Shaping a nanobody for a MarR-type helix-turn-helix protein

How can one binder satisfy a surface that mixes acidic, basic and greasy side chains across helices, strands and loops? That is the problem posed by this site on an HTH marR-type domain-containing protein from Candidatus Thorarchaeota.

Target sequence: MAFQLPGSALVVLRSLARSGPMSPKEITSTTKLPPRTVSSAIKRLSRLRLLRRVPDLQDMRKCLYGPNLEVAKEMVTKYGSDSMVAVQLSLILAVR

Starting nanobody: QVQLVESGGGSVQAGGSLRLSCAASGVTSSIVEMGWFRQAPGKQREFVAAIRIPSGSTYYADSVKGRFTITRDNAKNTMYLQMDSLKPEDTAVYYCNAILSGPDDDYAQYWGQGTQVTVSS

Computed backbone of the complex, before any changes:
């Protein structure tokens, strides 16, 4: 269980919180992270339930990823506001 | 109950314009994507345009690029499709679609009942 998110996972999650759902290719283009780094970040965030899957209306065979901000809020409460992961997620929740 | 209601359909001569509206009601979670599809008689339903929320990024089928514009009024939960330079090939029933955040890590998808657009030459 991660008490702290890796930096690349935070970059991806913040990008999704600002923009809404994106494909892995769009995440790569937006964040400027390498494609393998984006793939790893998506896997890490998905295991923590911090992402939602959204159909791509242009091509419903494909999946977009959106942020799961309700889980982020739950994690802040669960780990306490002074924990490193809660600090990280609180900054994501403040986007907007 | 989530409902999507299209309006603004009708008949117009080639070269004309129409503006479709899709109003969402009963929404209890965030709308994350909305779009328009169309279906002509005897053909498969095809994608026309989509908008993602909150970024406002828009996407269009090649056949409508430069002629159609999708927009959204966040305050009213309403999406629009401005259709300019209409062609007889645009004749179809137009359907509104919305993707809402659902429970857990899933999403729910909703369709409107459709509005007829007829373009005569």
């Amino acid at each position: 269980m991660a008490f702290q998110l890796p930096g690349s996972a935070l970059v991806v999650l913040r990008s999704l919180a600002r923009s809404g759902p994106m494909s892995p290719k769009e995440i790569t283009s937006t964040t400027k992270l390498p494609p393998r780094t984006v793939s790893s970040a998506i896997k890490r965030l998905s295991r923590l339930r911090l992402l939602r899957r959204v159909p791509d209306l242009q091509d419903m065979r494909k999946c977009l990823y959106g942020p799961n901000l309700e889980v982020a809020k739950e994690m802040v409460t669960k780990y306490g506001s002074d924990s490193m992961v809660a600090v990280q997620l609180s900054l994501i929740l403040a986007v907007r | 109950q989530v409902q999507l209601v299209e309006s603004g359909g009708g008949s117009v001569q080639a070269g004309g314009s129409l503006r479709l509206s899709c109003a969402a009601s009963g929404v209890t979670s965030s709308i994350v994507e909305m779009g328009w599809f169309r279906q002509a008689p005897g053909k498969q339903r095809e994608f026309v345009a989509a908008i993602r929320i909150p970024s406002g990024s828009t996407y269009y089928a090649d056949s409508v690029k430069g002629r159609f514009t999708i927009t959204r009024d966040n305050a009213k939960n309403t999406m629009y499709l401005q259709m300019d330079s209409l062609k007889p090939e645009d004749t179809a029933v137009y359907y509104c679609n919305a993707i809402l955040s659902g429970p857990d890590d899933d999403y729910a998808q909703y369709w409107g009942q459709g509005t007829q657009v007829t373009v005569s030459s």

All structures and effects on binding here are computed predictions, not measurements. Each trial changes the template, meaning the best design so far. Changed residues belong to the binder, and the residues they touch belong to the target. Numbering is sequential along each chain, and both chains have an R52.

1. Problem: Binder Y59, in CDR2, hydrogen-bonds to target E26 and rests against Q58, while P103, in CDR3, has no lasting contact. Do Y59R and P103V weaken or strengthen the predicted grip? Solution: Neither, so the template stays. R59 forms a salt bridge with E26, and binder Y60's backbone bonds to Q58. One polar arrangement seems to replace another of similar value.

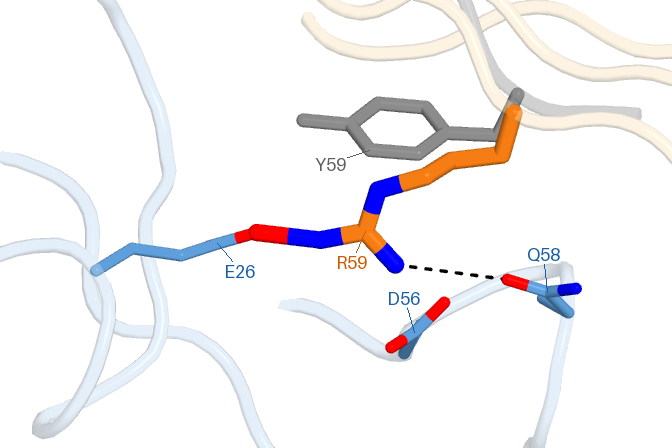
Y59R near target E26, D56 and Q58, with the old side chain gray, the new one orange and target residues blue. Here and below, any dashes link polar atoms that lie close in one sampled model; the text counts only contacts that most of the models share.

2. Problem: In CDR3, G102's backbone hydrogen-bonds to target R52, and D105 grazes L51, R52, R53 and N68. Say whether G102L with D105P raises predicted binding. Solution: It does, and both enter the template. L102 keeps the bond, P105 makes no stable contact, and binder D106 loses its backbone bond to R52. The contacts do not explain the gain, though proline may stiffen the loop.

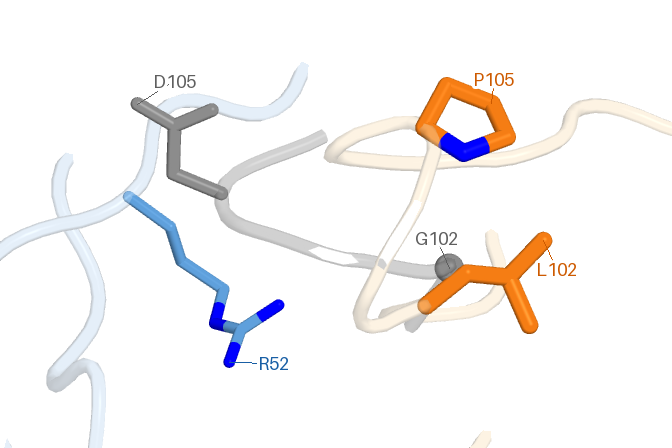
D105P and G102L near target R52, with the old binder laid onto the new pose.

3. Problem: P54, in CDR2, lies against target S19, and S101, in CDR3, hydrogen-bonds to target R52. Would P54I with S101I be a gain or a loss? Solution: A predicted gain, and both carry forward. I54 covers S19 and G20, and I101 leans on R52. Binder D104 gains contacts with N68 and D106 regains its bond, while S55 loses a backbone bond to S19. Either isoleucine may help by burying more surface.

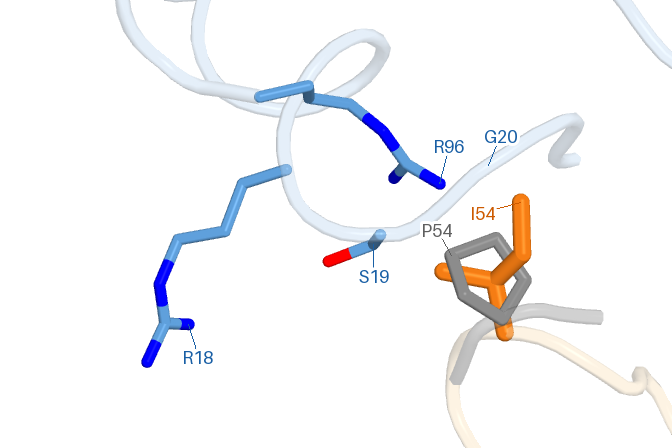
P54I near target R18, S19, G20 and R96.

4. Problem: E33, in CDR1, touches target L57 and bonds to its backbone, close to the like-charged D56. D104 bonds to target N68 and, through its own backbone, to acidic E70. Q109 brushes L57 and M60. Say we engineer in E33S, D104G and Q109M: gain, loss, or no real change? Solution: No real change is predicted. S33 scarcely reaches L57, G104's backbone bonds to target R52 and E70, and M109 meets P55 and M60. Gains and losses may cancel.

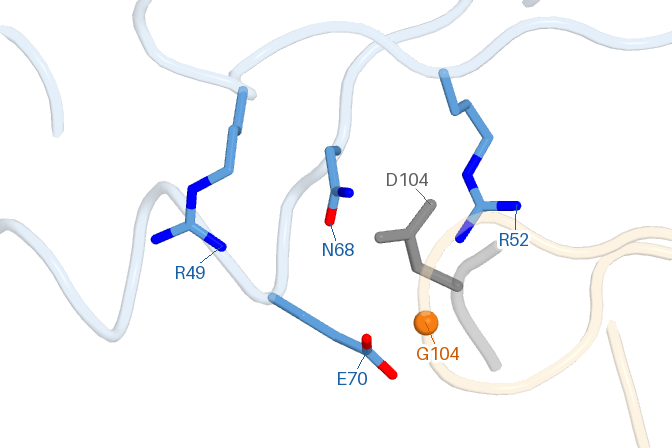
D104G near target R49, R52, N68 and E70.

5. Problem: E33 holds target L57, I53 has no regular partner, and I101 leans on target R52. Do E33A, I53T and I101P weaken or strengthen the modelled grip? Solution: They weaken it greatly. P101 keeps its contact, but A33 cannot make the bond to L57, and binder R52 loses its salt bridge to target D56. The missing polar bonds or a proline-distorted CDR3 could be responsible.

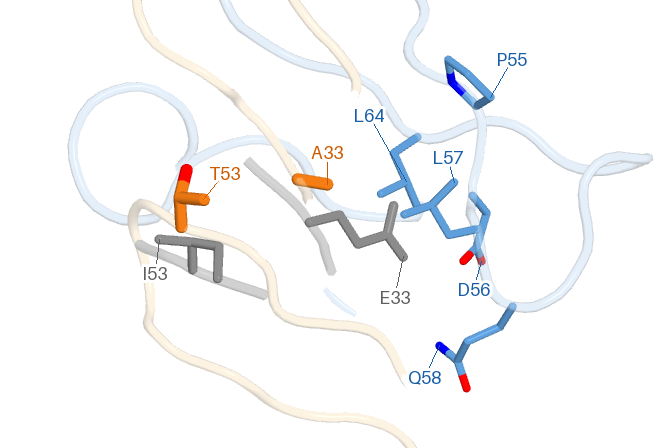
E33A and I53T with target P55, D56, L57, Q58 and L64.

6. Problem: S55 grazes target S19, and Y107, in CDR3, sits against P55. Say whether S55I with Y107I raises predicted binding. Solution: It doesn't; it lowers it. I55 reaches S19 and M22, and I107 still meets P55, but CDR3 loses hydrogen bonds to target R52 and N68. A branched side chain may support this loop less well than a flat ring.

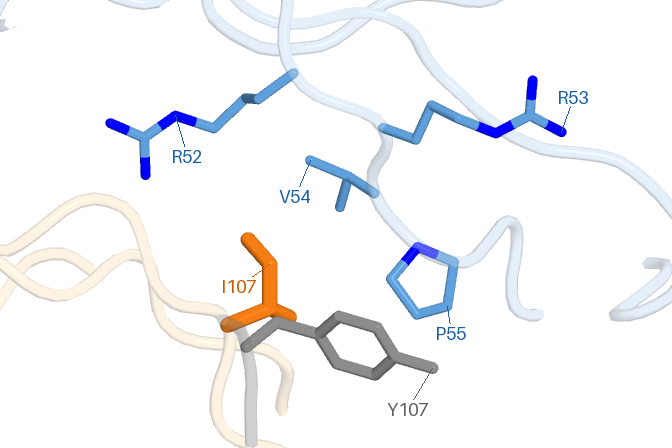
Y107I near target R52, R53, V54 and P55.

7. Problem: E33 bonds to target L57, I101 touches target R52, and D104 engages N68 and E70. Would E33S, I101P and D104G be a gain or a loss? Solution: A large predicted loss. S33 and G104 behave as in trial 4 and P101 still touches R52, but binder W111 leaves target M60. Proline, shared with trial 5, is the likely culprit, although trial 4's M109 is also absent.

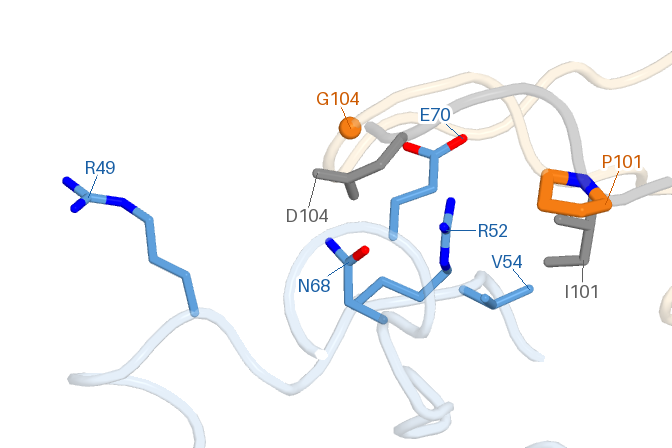
D104G and I101P near target R49, R52, V54, N68 and E70.

8. Problem: D106's backbone bonds to target R52, and Q109, late in CDR3, skims L57 and M60. Say we introduce D106G and Q109M: gain, loss, or no real change? Solution: No real change in computed binding. G106 keeps the bond and M109 settles against P55 and M60, perhaps offset by binder D104 letting go of N68.

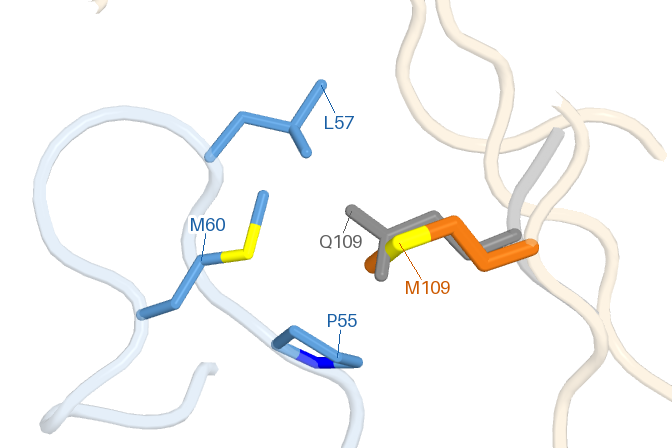
Q109M near target P55, L57 and M60.

9. Problem: A50, in CDR2, lightly touches target L57, and D106 bonds to target R52. Do A50T and D106N weaken or strengthen the predicted grip? Solution: Neither. T50 only skims L57 and Q58, and binder S55 regains its backbone bond to S19. N106 keeps the R52 bond, presumably because that bond uses the main chain.

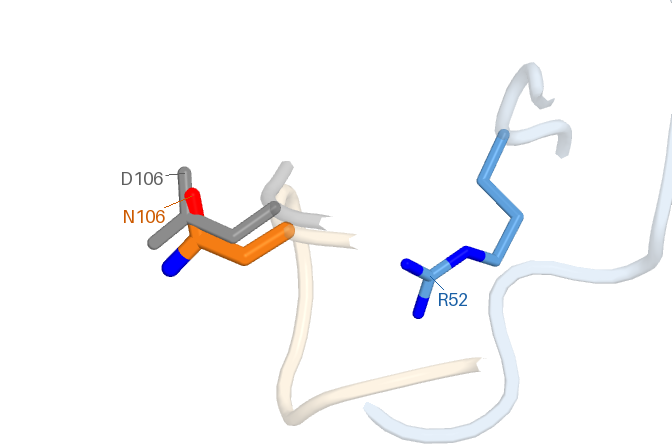
D106N near target R52.

10. Problem: Binder R52, in CDR2, forms salt bridges with target E26 and D56 and touches L64. I54 covers S19 and G20, and Y59 meets E26 and Q58. Say whether R52M, I54Y and Y59A raise predicted binding. Solution: They don't; they lower it sharply. M52 touches P21 and L64, Y54 bonds to target R96, and A59 retains only Q58. Leaving both target acids without their partners is probably costly.

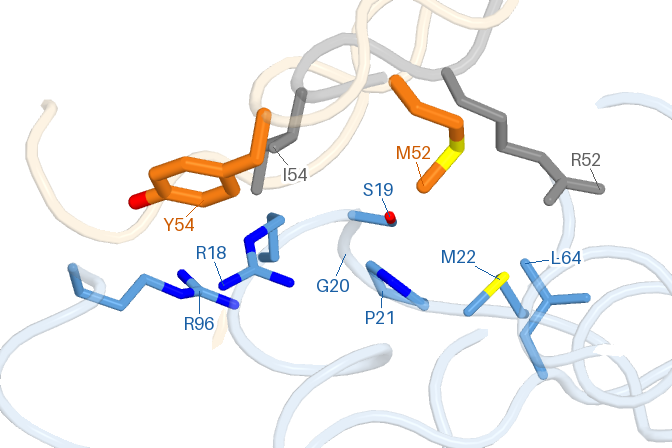
R52M and I54Y near target S19, G20, P21, L64 and R96.

11. Problem: G35, in CDR1, grazes target L57, P105 grazes target R52, and Y107 rests on P55. Would G35S, P105I and Y107L be a gain or a loss? Solution: A large predicted loss. The binder cannot be placed reliably, so contacts offer no explanation. Crowding at 35, a looser loop and the missing ring are all candidates.

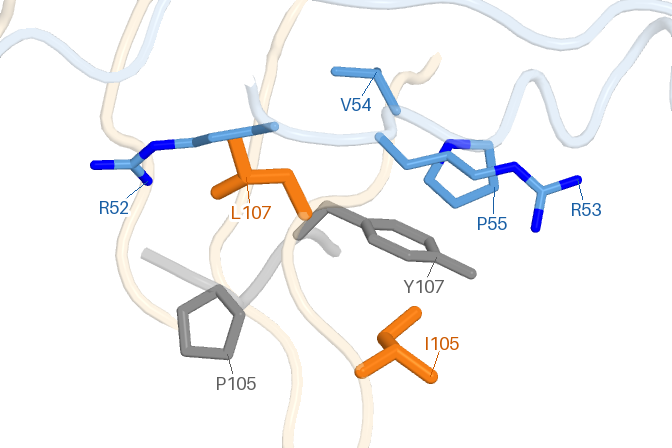
Y107L and P105I near target R52, R53, V54 and P55.

12. Problem: Binder R52 pairs with target E26 and D56, and S55 brushes S19. Say we build in R52Y and S55G: gain, loss, or no real change? Solution: A heavy predicted loss, with the binding geometry left uncertain. Tyrosine lacks the positive charge that complements these acids, which is a plausible cause.

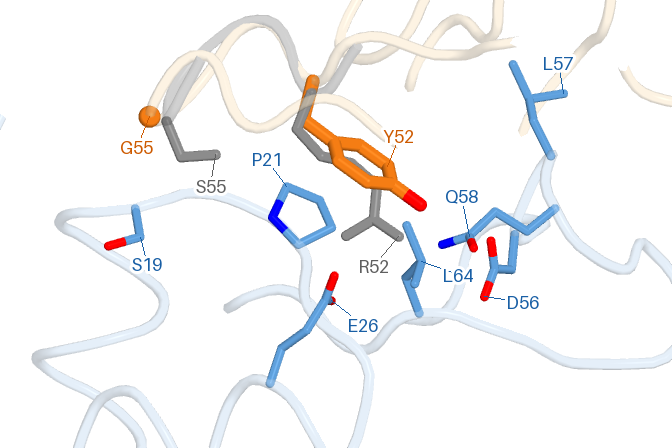
R52Y and S55G, laid onto the earlier design's pose, near target S19, P21, E26 and D56.

13. Problem: Y59 meets target E26 and Q58, and Y107 lies on P55. Do Y59L and Y107W weaken or strengthen the modelled grip? Solution: They weaken it. L59 keeps Q58 but drops the E26 hydrogen bond. W107 stays on P55, while binder framework residues F37 and W111 leave target M60. Either the lost bond or the bulkier ring may be to blame.

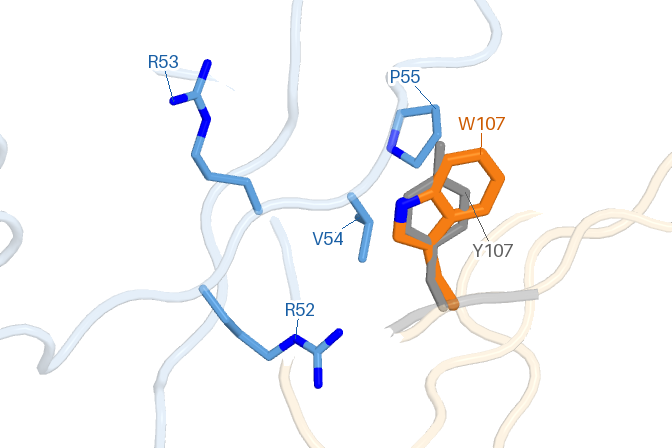
Y107W near target R52, R53, V54 and P55.

14. Problem: E33 bonds to target L57, S55 skims S19, and D106 bonds to target R52. Say whether E33D, S55V and D106N raise predicted binding. Solution: They don't; it falls steeply, and no dependable pose emerges. Since D106N is tolerated in trial 9, suspicion falls on aspartate's shorter reach at 33 or valine's branching at 55.

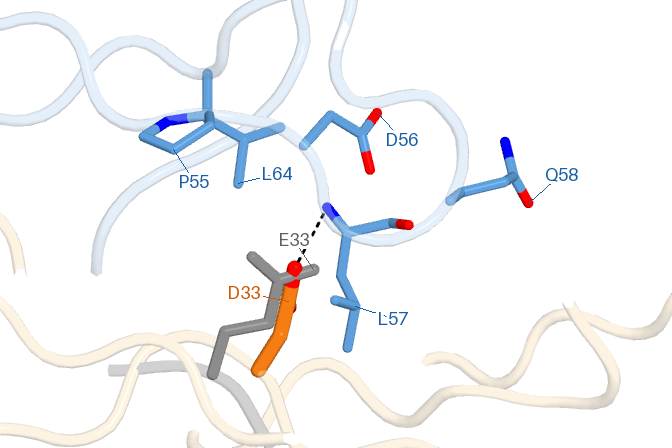
E33D near target P55, D56, L57, Q58 and L64.

15. Problem: V32, in CDR1, sits against target P21, and E33 holds L57. Would V32F with E33A be a gain or a loss? Solution: A large predicted loss. F32 reaches P21, V54 and L64, but A33 touches L57 without bonding, and binder F37, I54 and I101 each lose a contact. The ring may wedge the surfaces apart, compounding the missing bond.

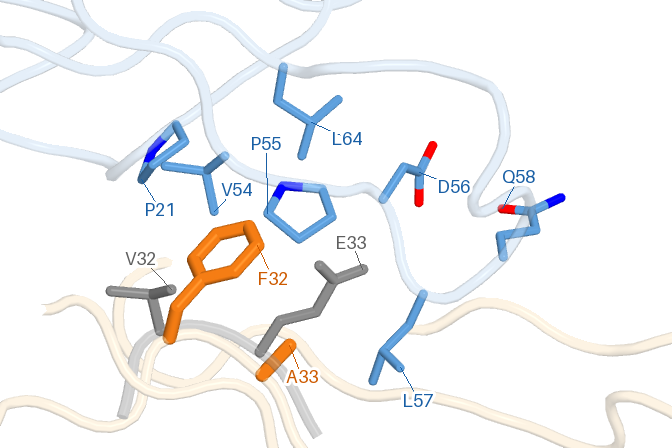
E33A and V32F near target P21, V54, D56, L57 and L64.

16. Problem: V32 touches target P21, and L102's backbone bonds to target R52. Say we engineer in V32Y and L102Q: gain, loss, or no real change? Solution: A large predicted loss, with no trustworthy placement. As in trial 15, an aromatic ring may be too big for position 32, though neither trial tests it alone.

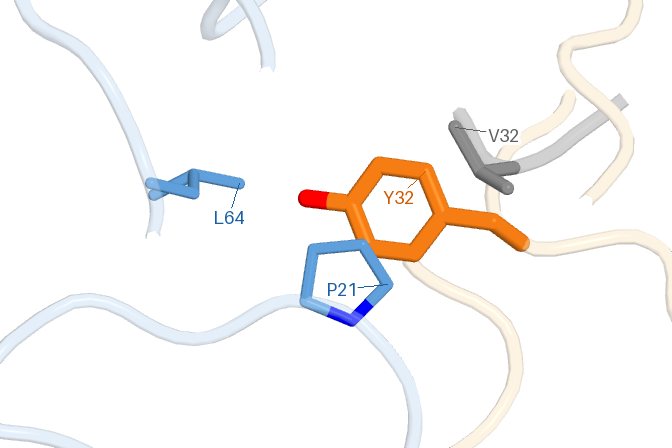
V32Y near target P21 and L64.

17. Problem: D104 engages target N68 and the like-charged E70, D106 bonds to target R52, and Q109 brushes L57 and M60. Do D104G, D106G and Q109M weaken or strengthen the predicted grip? Solution: They strengthen it, and all three join the template. Both glycine backbones bond to R52, G104 also bonds to E70, and M109 covers P55 and M60. Binder N97 now meets L57, while L102 loses its bond. Only D104G separates this from trial 8, so it helps in this setting, perhaps by relieving repulsion from E70. In trial 4, E33S or the retained D106 may mask that benefit.

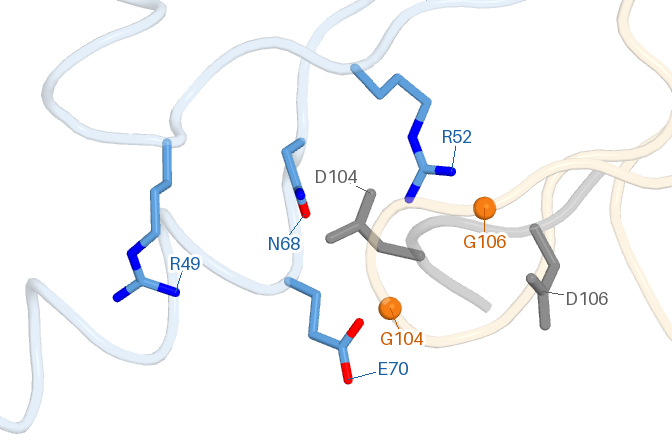
D104G and D106G near target R49, R52, N68 and E70.

18. Problem: S55 now rests on target S19 and shares a backbone hydrogen bond with it, while P103 grazes E70. Say whether S55V with P103R raises predicted binding. Solution: It doesn't; it lowers it. V55 touches S19 without the bond, R103 lies against E70 without a salt bridge, and binder R52 loses its bridge to D56. Branching at 55 may distort CDR2, consistent with trials 6 and 14.

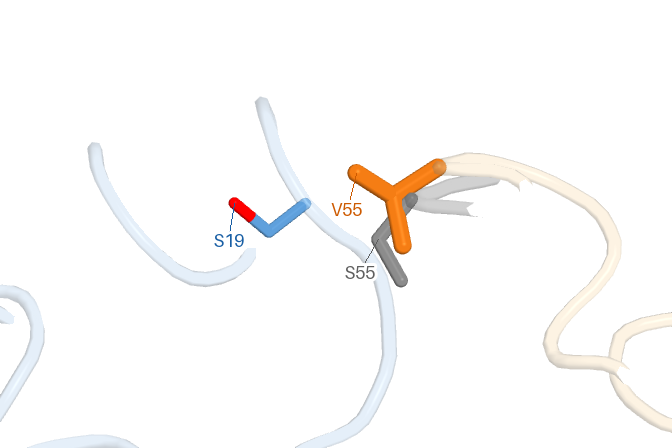
S55V near target S19.

19. Problem: Binder R52 bridges target E26 and D56, bonds to P21's backbone and touches L64. I99, in CDR3, covers V54, P55 and L57. Would R52Y with I99V be a gain or a loss? Solution: A large predicted loss. Y52 keeps L64 and hydrogen-bonds to D56 and Q58, while V99 falls short of V54. Neutral hydrogen bonds probably cannot replace the salt bridges.

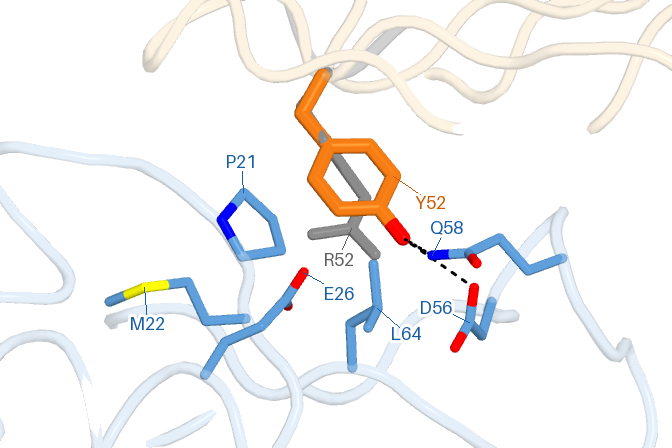
R52Y near target P21, M22, E26, D56, Q58 and L64.

The best design comes from trial 17 and is predicted to bind far better than the starting nanobody. It carries P54I, S101I, G102L, D104G, D105P, D106G and Q109M.

Final sequence: QVQLVESGGGSVQAGGSLRLSCAASGVTSSIVEMGWFRQAPGKQREFVAAIRIISGSTYYADSVKGRFTITRDNAKNTMYLQMDSLKPEDTAVYYCNAILILPGPGYAMYWGQGTQVTVSS

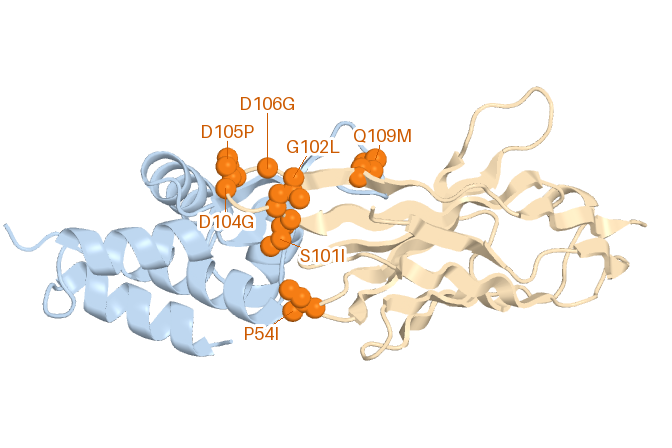
The final complex, with the target pale blue, the binder pale orange and side chains that differ from the start as orange spheres.

What does this target want? The predictions favor a polar anchor in CDR2, with binder R52 facing target E26 and D56 and a residue at 59 that can also bond to E26. They favor glutamate at 33, reaching the backbone of target L57 despite the nearby acid. Around these bonds, binder F37, F47, I99, Y107, M109 and W111 supply nonpolar surface for target V54, P55, L57 and M60. Isoleucines suit binder positions 54 and 101, and glycines at 104 and 106 offer backbone bonds to target R52 without bringing negative charge toward E70.

Because the changes come in groups, individual warnings are inferences. Still, the predictions favor binders that avoid a neutral residue at 52, a shorter side chain at 33, aromatic rings at 32, branching at 55, proline at 101 and replacement of the tyrosine at 107.